The surface that the binder covers on its target, a GFA family protein from a Verrucomicrobiota bacterium, is made of several strands, the loops beside them and a short stretch of helix. It mixes hydrophobic side chains with acidic and basic ones. The starting design is a 63-residue minibinder with three helices. All structures and binding outcomes described here come from computation, and none has been measured.

Target sequence: MWPWWPDGLKSHSRRVLLRRDPLSCYRTNCHCGNCRRAIGAQSVAWVIVDRVNFVIEKGEPRRFRTDTEAWRTFCPTCGTSITYESDRRADQVDLTTGSLDTPGDFAPQSDTYADEKVEWVGLVERLS

Starting binder sequence: QPLFLSDNVDELSPEGRRLYEEYFAFLLAPREAGHFVYPTPEGKAAYERAVAMKEAILELEAQ

Predicted complex (target, then binder):
Amino acid sequence: MWPWWPDGLKSHSRRVLLRRDPLSCYRTNCHCGNCRRAIGAQSVAWVIVDRVNFVIEKGEPRRFRTDTEAWRTFCPTCGTSITYESDRRADQVDLTTGSLDTPGDFAPQSDTYADEKVEWVGLVERLS
Amino acid sequence: QPLFLSDNVDELSPEGRRLYEEYFAFLLAPREAGHFVYPTPEGKAAYERAVAMKEAILELEAQ
């Protein structure tokens, strides 16, 4: 049945709850340099949800102020990156797909900042 | 219904746009206002207010 942490982060006493249909989101793979350096990855998959559908119920996440007018939230106990929250999109929260319990349910449907892509990284093919 | 109000501001009525500006300003308030972190009473209240502000906009635009 539904686990207590099905649509959110399950590790190190953290919880992320989505209060809407999981398909009510945008899913993208970001190639920008800021994401690459911050996460330490060749690209980063994001699930973008409405602010009012995102709640942290447990834990004490920490945040870091970026030079891109945004906040990154992470777990200080395990180091997991959790969110990116841009001032320009204050009603949205970007969740790291890899931090979710079921990342397979949130395949990216697009690539953003593809002009900054590392040469040996492939693009996400459009899914139907 | 649009997924995010910030992506569809131009579709709002003049009054809806005014309420949206208040909502967006509220969301930009410092995190110490608590609308992101739980389970504090301040965080819960901030979250509930954000939900109410968005619902008021949607209700207005549905008229």

Each candidate carries replacements in the binder and is compared with the incumbent, the best design up to that point. Because replacements arrive in groups, the reasons offered for an outcome are inferences.

The first candidate combines L27D and K54A, and the predicted binding verdict is strongly unfavorable. In the starting design, L27 in the second helix rests against target A90 and D91, while K54 in the third forms a salt bridge with target D50. The candidate cannot be placed reliably on the target, so its contacts are unknown. Putting a carboxylate beside D91 and removing the charge that complements D50 could each be costly.

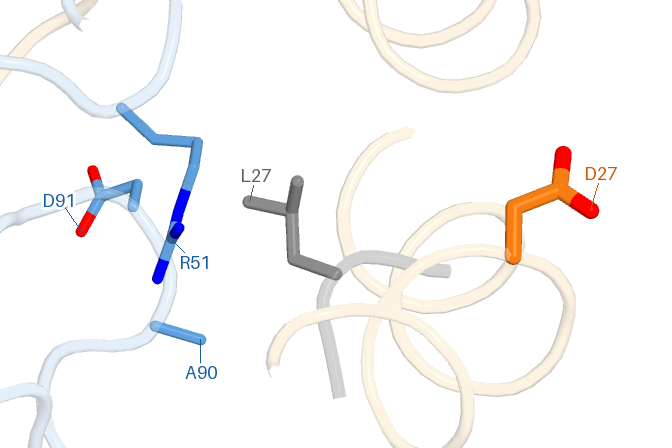
L27D near target R51, A90 and D91, with the variant laid onto the earlier pose; in the close-ups the old side chain is gray, the new one orange and the target's residues blue. These views use one predicted model apiece and draw its polar contacts as dashes; the discussion ignores those that don't recur across predictions.

Relative to the incumbent, E32D with V51I makes the predicted interaction much weaker. E32, in the second helix, has no lasting contact with the target, whereas V51, in the third, lies against target V52. Again no dependable binding geometry emerges. Isoleucine may be too large for that spot, but the contacts do not explain so great a loss from such conservative replacements.

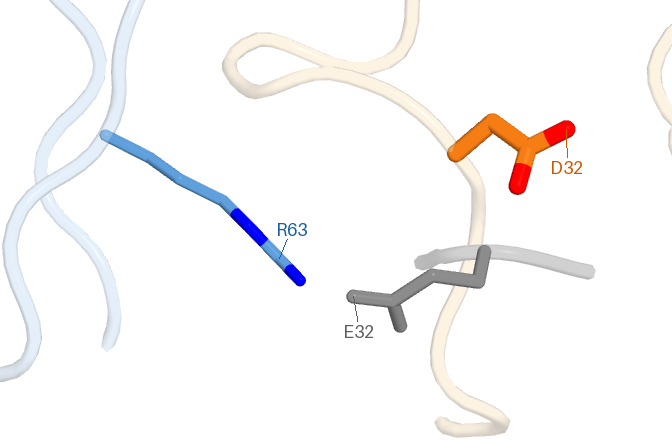
E32D near target R63, with the variant laid onto the earlier pose.

The next candidate assessed carries S6A and Y23L, and its computed binding is far weaker than the incumbent's. S6, in the first helix, hydrogen-bonds to target D91 and Q92, while Y23, in the second, only grazes target D50, V52 and D91. The model finds no convincing placement for this variant. Alanine can still bond through its backbone but lacks the serine hydroxyl, a plausible loss at this polar site, although Y23L may contribute too.

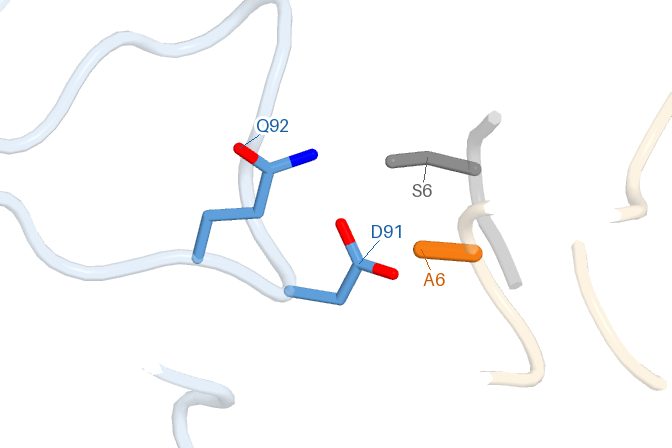
S6A near target D91 and Q92, with the variant laid onto the earlier pose.

For the candidate with F24N and E48D, the predicted affinity improves. F24, in the second helix, lies across target R89 and A90, and the smaller asparagine merely brushes A90. Position 48, in the third helix, stays off the target with either acid. The contacts do not account for the gain, though they suggest that this charged target loop does not require an aromatic partner at 24. Both replacements pass into the new incumbent.

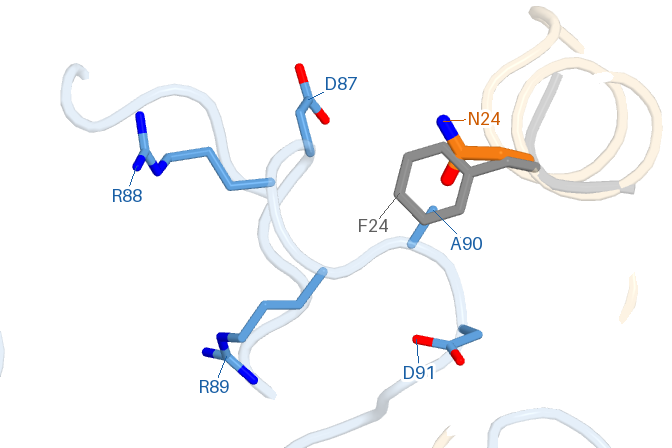
F24N beside the target stretch from D87 to D91.

Our calculations indicate that N24R with Y47L favors complex formation. Arginine, a long hydrogen-bond donor, reaches the backbone of target D87, which asparagine does not. In the third helix, Y47 touches target W2 and V52 and bonds to the V52 backbone, while leucine retains only the nonpolar contact with V52. Binder Y38 also settles against target I56. The new bond may outweigh what the tyrosine supplied, or leucine may simply fit better. Both replacements are carried forward.

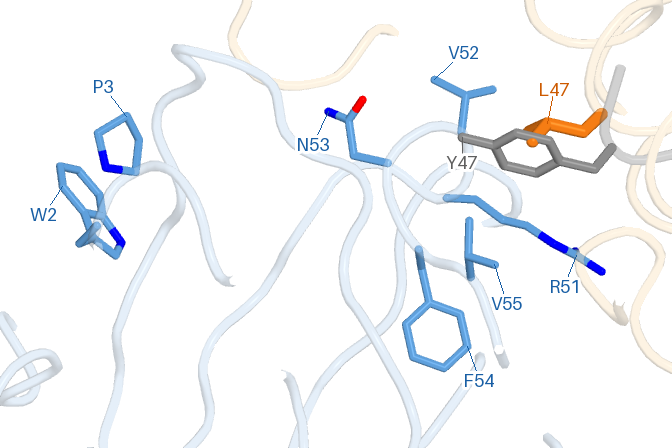
Y47L with target W2, P3 and R51 through V55.

Looking at E32R with V37L, the predicted verdict is neutral. Position 32 makes no sustained contact with either charge. In the loop between the second and third helices, leucine at 37 keeps valine's contact with target F54 and adds I56, but neighboring Y38 loses its own contact with I56. One hydrophobic contact seems to be traded for another, and the incumbent stands.

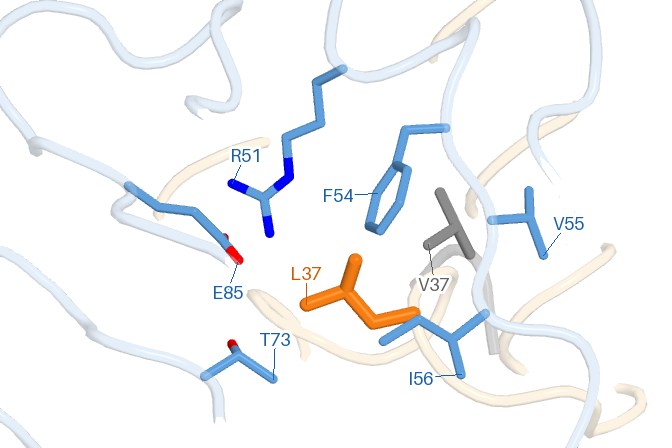
V37L with target R51, F54, V55, I56, T73 and E85.

Compared with the incumbent, Y38H with L47F weakens the modelled interaction. Histidine at 38 lies against target P61 instead of I56. Phenylalanine at 47 extends the contact with target V52 to W4 and V55, and binder R31 gains a salt bridge with target E85 and hydrogen bonds to the backbone of S86 and A90. These additions do not explain the decline, which may reflect the loss of tyrosine against I56. Neither replacement is kept.

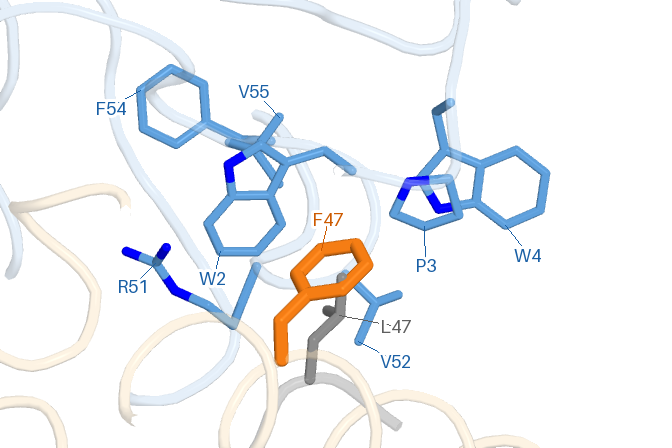
L47F with target W2, P3, W4, R51, V52, F54 and V55.

Next comes the candidate bearing L3R, R31V, E32R and R49K, whose predicted binding is stronger than the incumbent's. L3, near the amino terminus, covers target S24, C25 and Y26, and arginine gives up these contacts. The binder repositions, however, so that its Q1 meets Y26 and its P2 meets S24 and C25, while its Y38 leaves target I56. Positions 31 and 32 in the second helix and 49 in the third have no persistent contact before or after. The new seating of the terminus may be the benefit, but no single replacement can be credited. All four enter the incumbent.

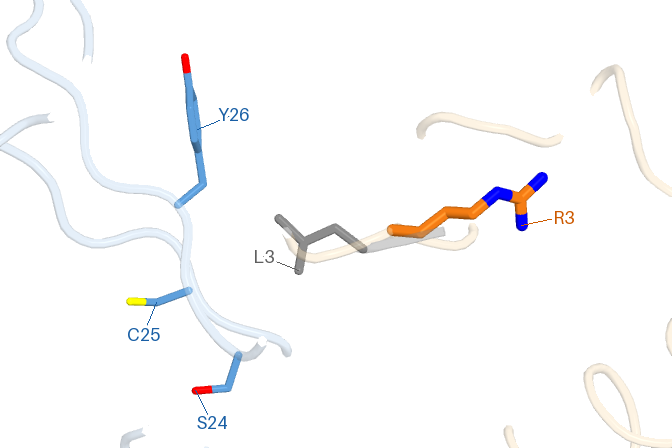
L3R beside target S24, C25 and Y26.

With V37L and L47K, the computed affinity declines. Where V37 only skims target I56, leucine contacts F54, I56 and R63 and makes a backbone hydrogen bond with I56. Lysine at 47 stays against target V52 and bonds to the F54 backbone. Yet the binder moves, and its L27, A33 and H35 lose contacts with target R51, R63 and F54, respectively. That rearrangement, or a charge beside the nonpolar V52, may cancel the local gains. The incumbent is retained.

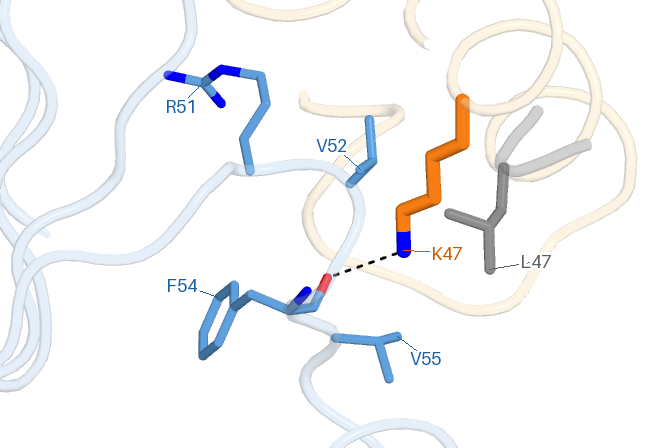
L47K with target R51, V52, F54 and V55.

The calculations indicate that D7F with H35R strongly disfavors complex formation. D7, in the first helix, hydrogen-bonds to target Q92, whereas phenylalanine cannot and only glances off D91. The loop residue H35 nestles among target F54, I56, R63 and T73 and bonds to E85. Arginine forms a salt bridge with E85 but brings positive charge close to target R51 and R63. The binder is displaced, and its Q1 and P2 lose contacts along target S24 to Y26. Both the lost bond and charge repulsion are plausible causes, and the candidate is discarded.

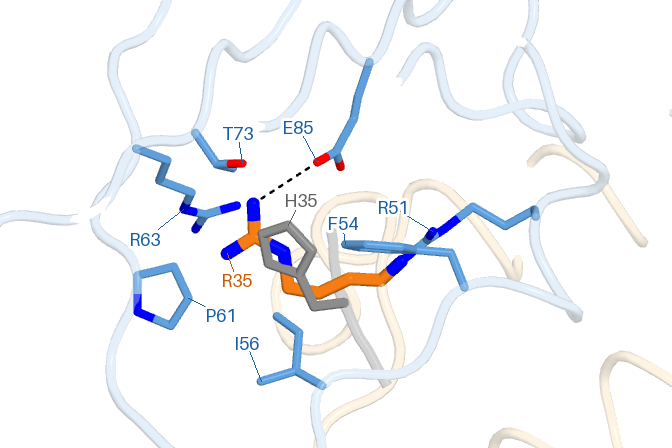
H35R among target R51, F54, I56, P61, R63, T73 and E85.

For F4I together with F36H, the predicted verdict is strongly unfavorable. F4, just before the first helix, sits against target I48, V49, D50 and Q92; isoleucine keeps only Q92 and picks up Y26. The loop residue F36 lies on target R51 and V52 and shares a backbone hydrogen bond with I56, while histidine makes only slight contact with R51 and I56. The binder adopts a different position, with P2 losing target C25 and Y26. Both phenylalanines probably supply a broad nonpolar face that their replacements lack, and both remain in the incumbent.

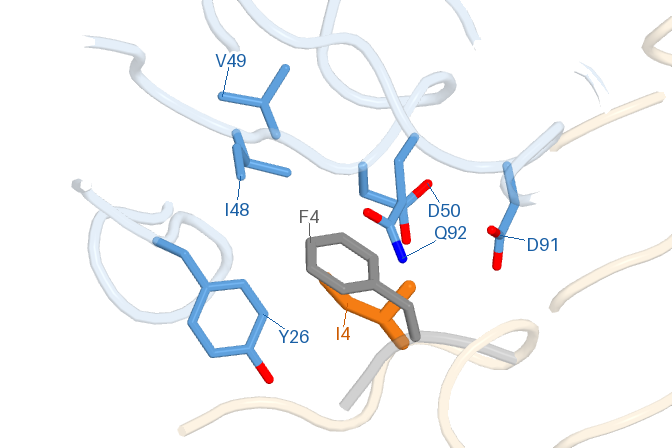
F4I with target Y26, I48, V49, D50, D91 and Q92.

Set against the incumbent, Q1W with F4I makes the expected interaction much weaker. Tryptophan does not maintain the contact of Q1 with target Y26. Isoleucine again lets go of target I48, V49 and D50, keeping only Q92, and binder P2 again loses C25 and Y26. The same losses with a different companion replacement point toward F4I, although it is not tested alone. Neither replacement is adopted.

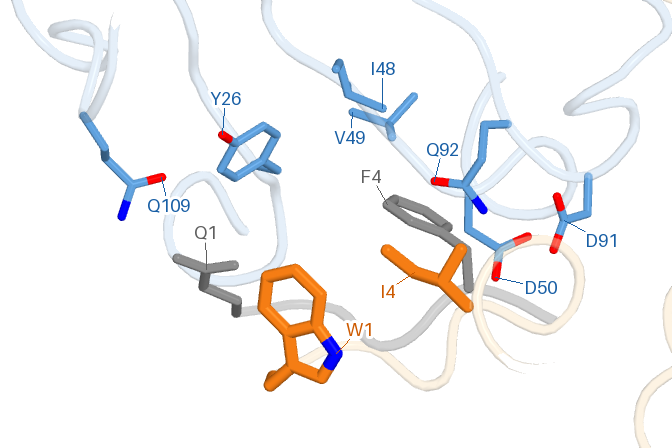
F4I and Q1W with target Y26, I48, V49, D50, D91, Q92 and Q109.

The candidate assessed next has P30A and V37L, and its modelled binding is stronger than the incumbent's. Position 30, in the second helix, stays clear of the target, while leucine at 37 lies against target R63 in place of valine's faint contact with I56. Binder V31 and R32 now form backbone hydrogen bonds to R63, taking over from A33, and V31 meets target W71; binder S6 and L27 lose target R89 and R51. Replacing proline restores a backbone amide and may let the helix end settle differently. Since V37L also appears in a neutral and an unfavorable candidate, any benefit from it seems to depend on context. Both replacements are carried forward.

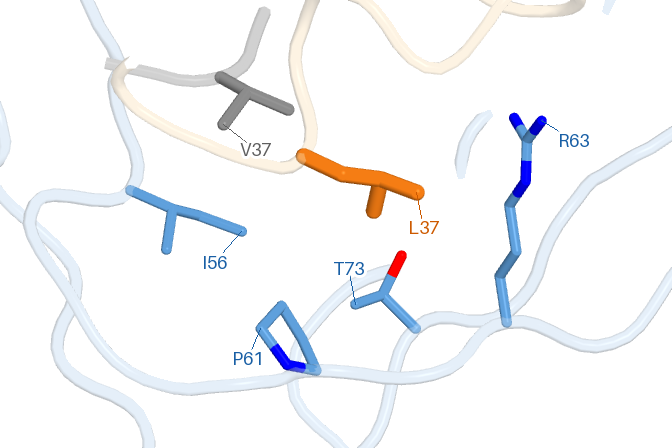
V37L with target I56, P61, R63 and T73, with the old binder laid onto the new pose.

With F4R and K54E, the predicted affinity falls sharply. Arginine at 4 forms a salt bridge with target D50 and bonds to the S24 backbone, but abandons phenylalanine's contacts with I48, V49 and Q92. Glutamate at 54 pairs with target R20, yet faces D50 with like charge where lysine made a salt bridge. Binder Q1 and P2 also leave target Y26. The new polar pairings apparently cannot compensate, and the incumbent stands.

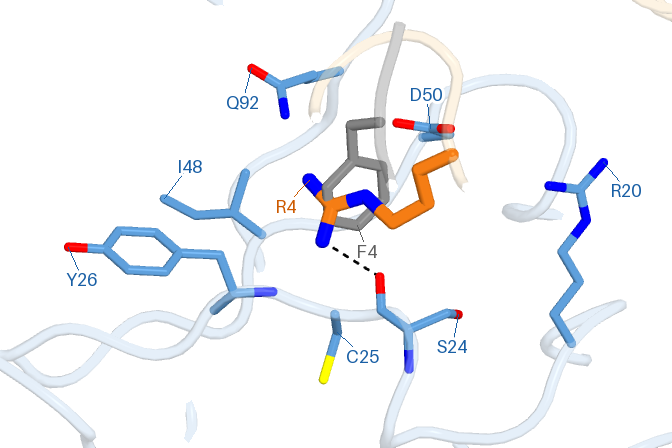
F4R with target R20, S24, C25, Y26, I48, D50 and Q92, with the old binder laid onto the new pose.

Our calculations indicate that Y23S with K54E strongly disfavors complex formation. Serine loses tyrosine's light contacts with target D50, V52 and D91, and glutamate again replaces the salt bridge to D50 with like charges in proximity. The binder slides, and its R3 takes over target Y26 from Q1 and P2. Repulsion is a likely contributor, but Y23 may also matter more than its contacts suggest, perhaps by supporting the binder's fold. This candidate is also set aside.

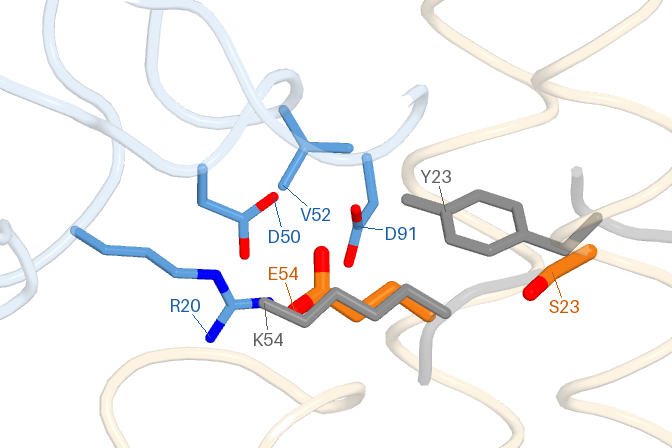
K54E and Y23S with target R20, D50, V52 and D91.

Looking at A33L with F36W, the computed verdict is neutral. Position 33, at the end of the second helix, only brushes target R63 with either side chain. Tryptophan at 36 preserves the contact with target R51 and adds F54, while binder V31 exchanges target W71 for R51. A larger aromatic ring appears to be tolerated without clear benefit, so the incumbent is unchanged.

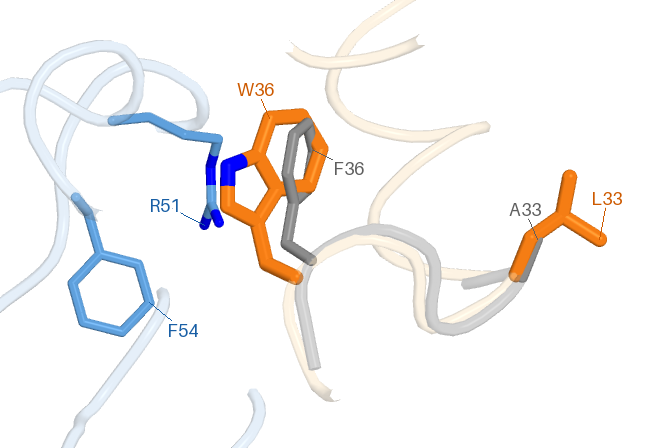
F36W and A33L with target R51 and F54.

Relative to the incumbent, D7G with F36D makes the predicted interaction far weaker. Glycine loses the hydrogen bond from D7 to target Q92 and may destabilize the first helix. Aspartate at 36 gives up the contact with target R51 for a salt bridge with R63, but also approaches the acidic E85. The binder reorients, and its Q1 and P2 come away from target Y26. Either replacement could be responsible, and neither is kept.

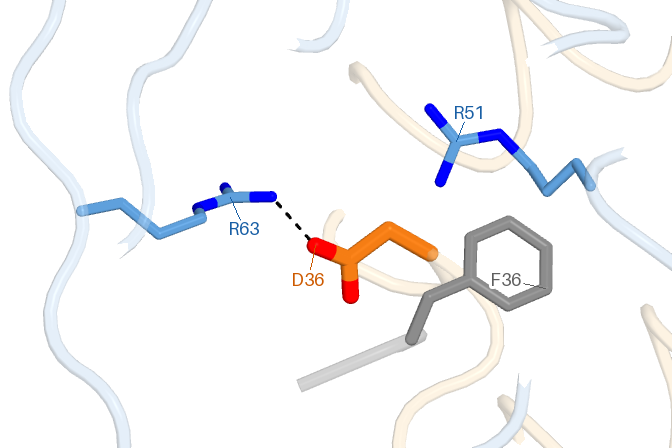
F36D with target R51 and R63.

The best design overall is the incumbent established by P30A and V37L. It differs from the start by L3R, F24R, P30A, R31V, E32R, V37L, Y47L, E48D and R49K. Its predicted binding is far better than that of the starting design, and its interface is modelled with confidence.

Final binder sequence: QPRFLSDNVDELSPEGRRLYEEYRAFLLAAVRAGHFLYPTPEGKAALDKAVAMKEAILELEAQ

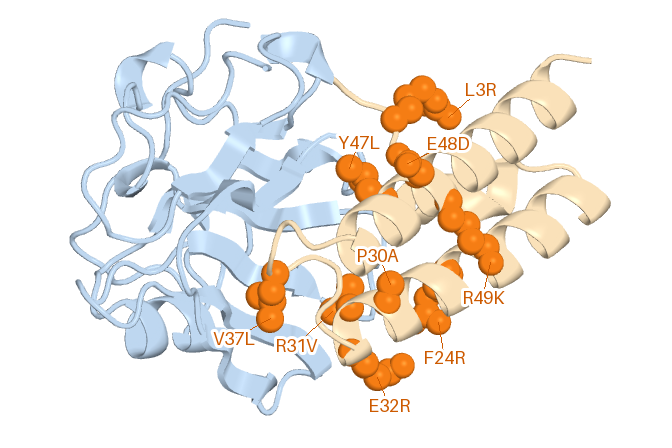
The whole final complex, with the target in pale blue, the binder in pale orange and the side chains that differ from the start as orange spheres.

On this target, the predictions favor a binder with phenylalanine at 4 against target I48, V49, D50 and Q92, and with Q1 and P2 along target S24 to Y26. They favor small hydrogen-bonding side chains at 6 and 7 for target D91 and Q92, and lysine at 54 opposite target D50. In the second helix, the preferred design retains Y23, directs R24 to the backbone of target D87 and lays leucines 27 and 28 against target A90. Its V31 and R32 offer their backbone to target R63, and R32 pairs with D87. In the following loop, a large aromatic at 36 suits target R51, L37 rests on R63 and Y38 on E60 and P61. Modest hydrophobic side chains at 47 and 51 cover target V52.

The predictions argue against giving up the ring at 4, placing acids at 27, 36 or 54, and putting arginine at 35 between target R51 and R63, although each of these is seen only alongside another replacement. They also give little reason to pursue a new salt bridge when it displaces established nonpolar contacts or brings like charges together.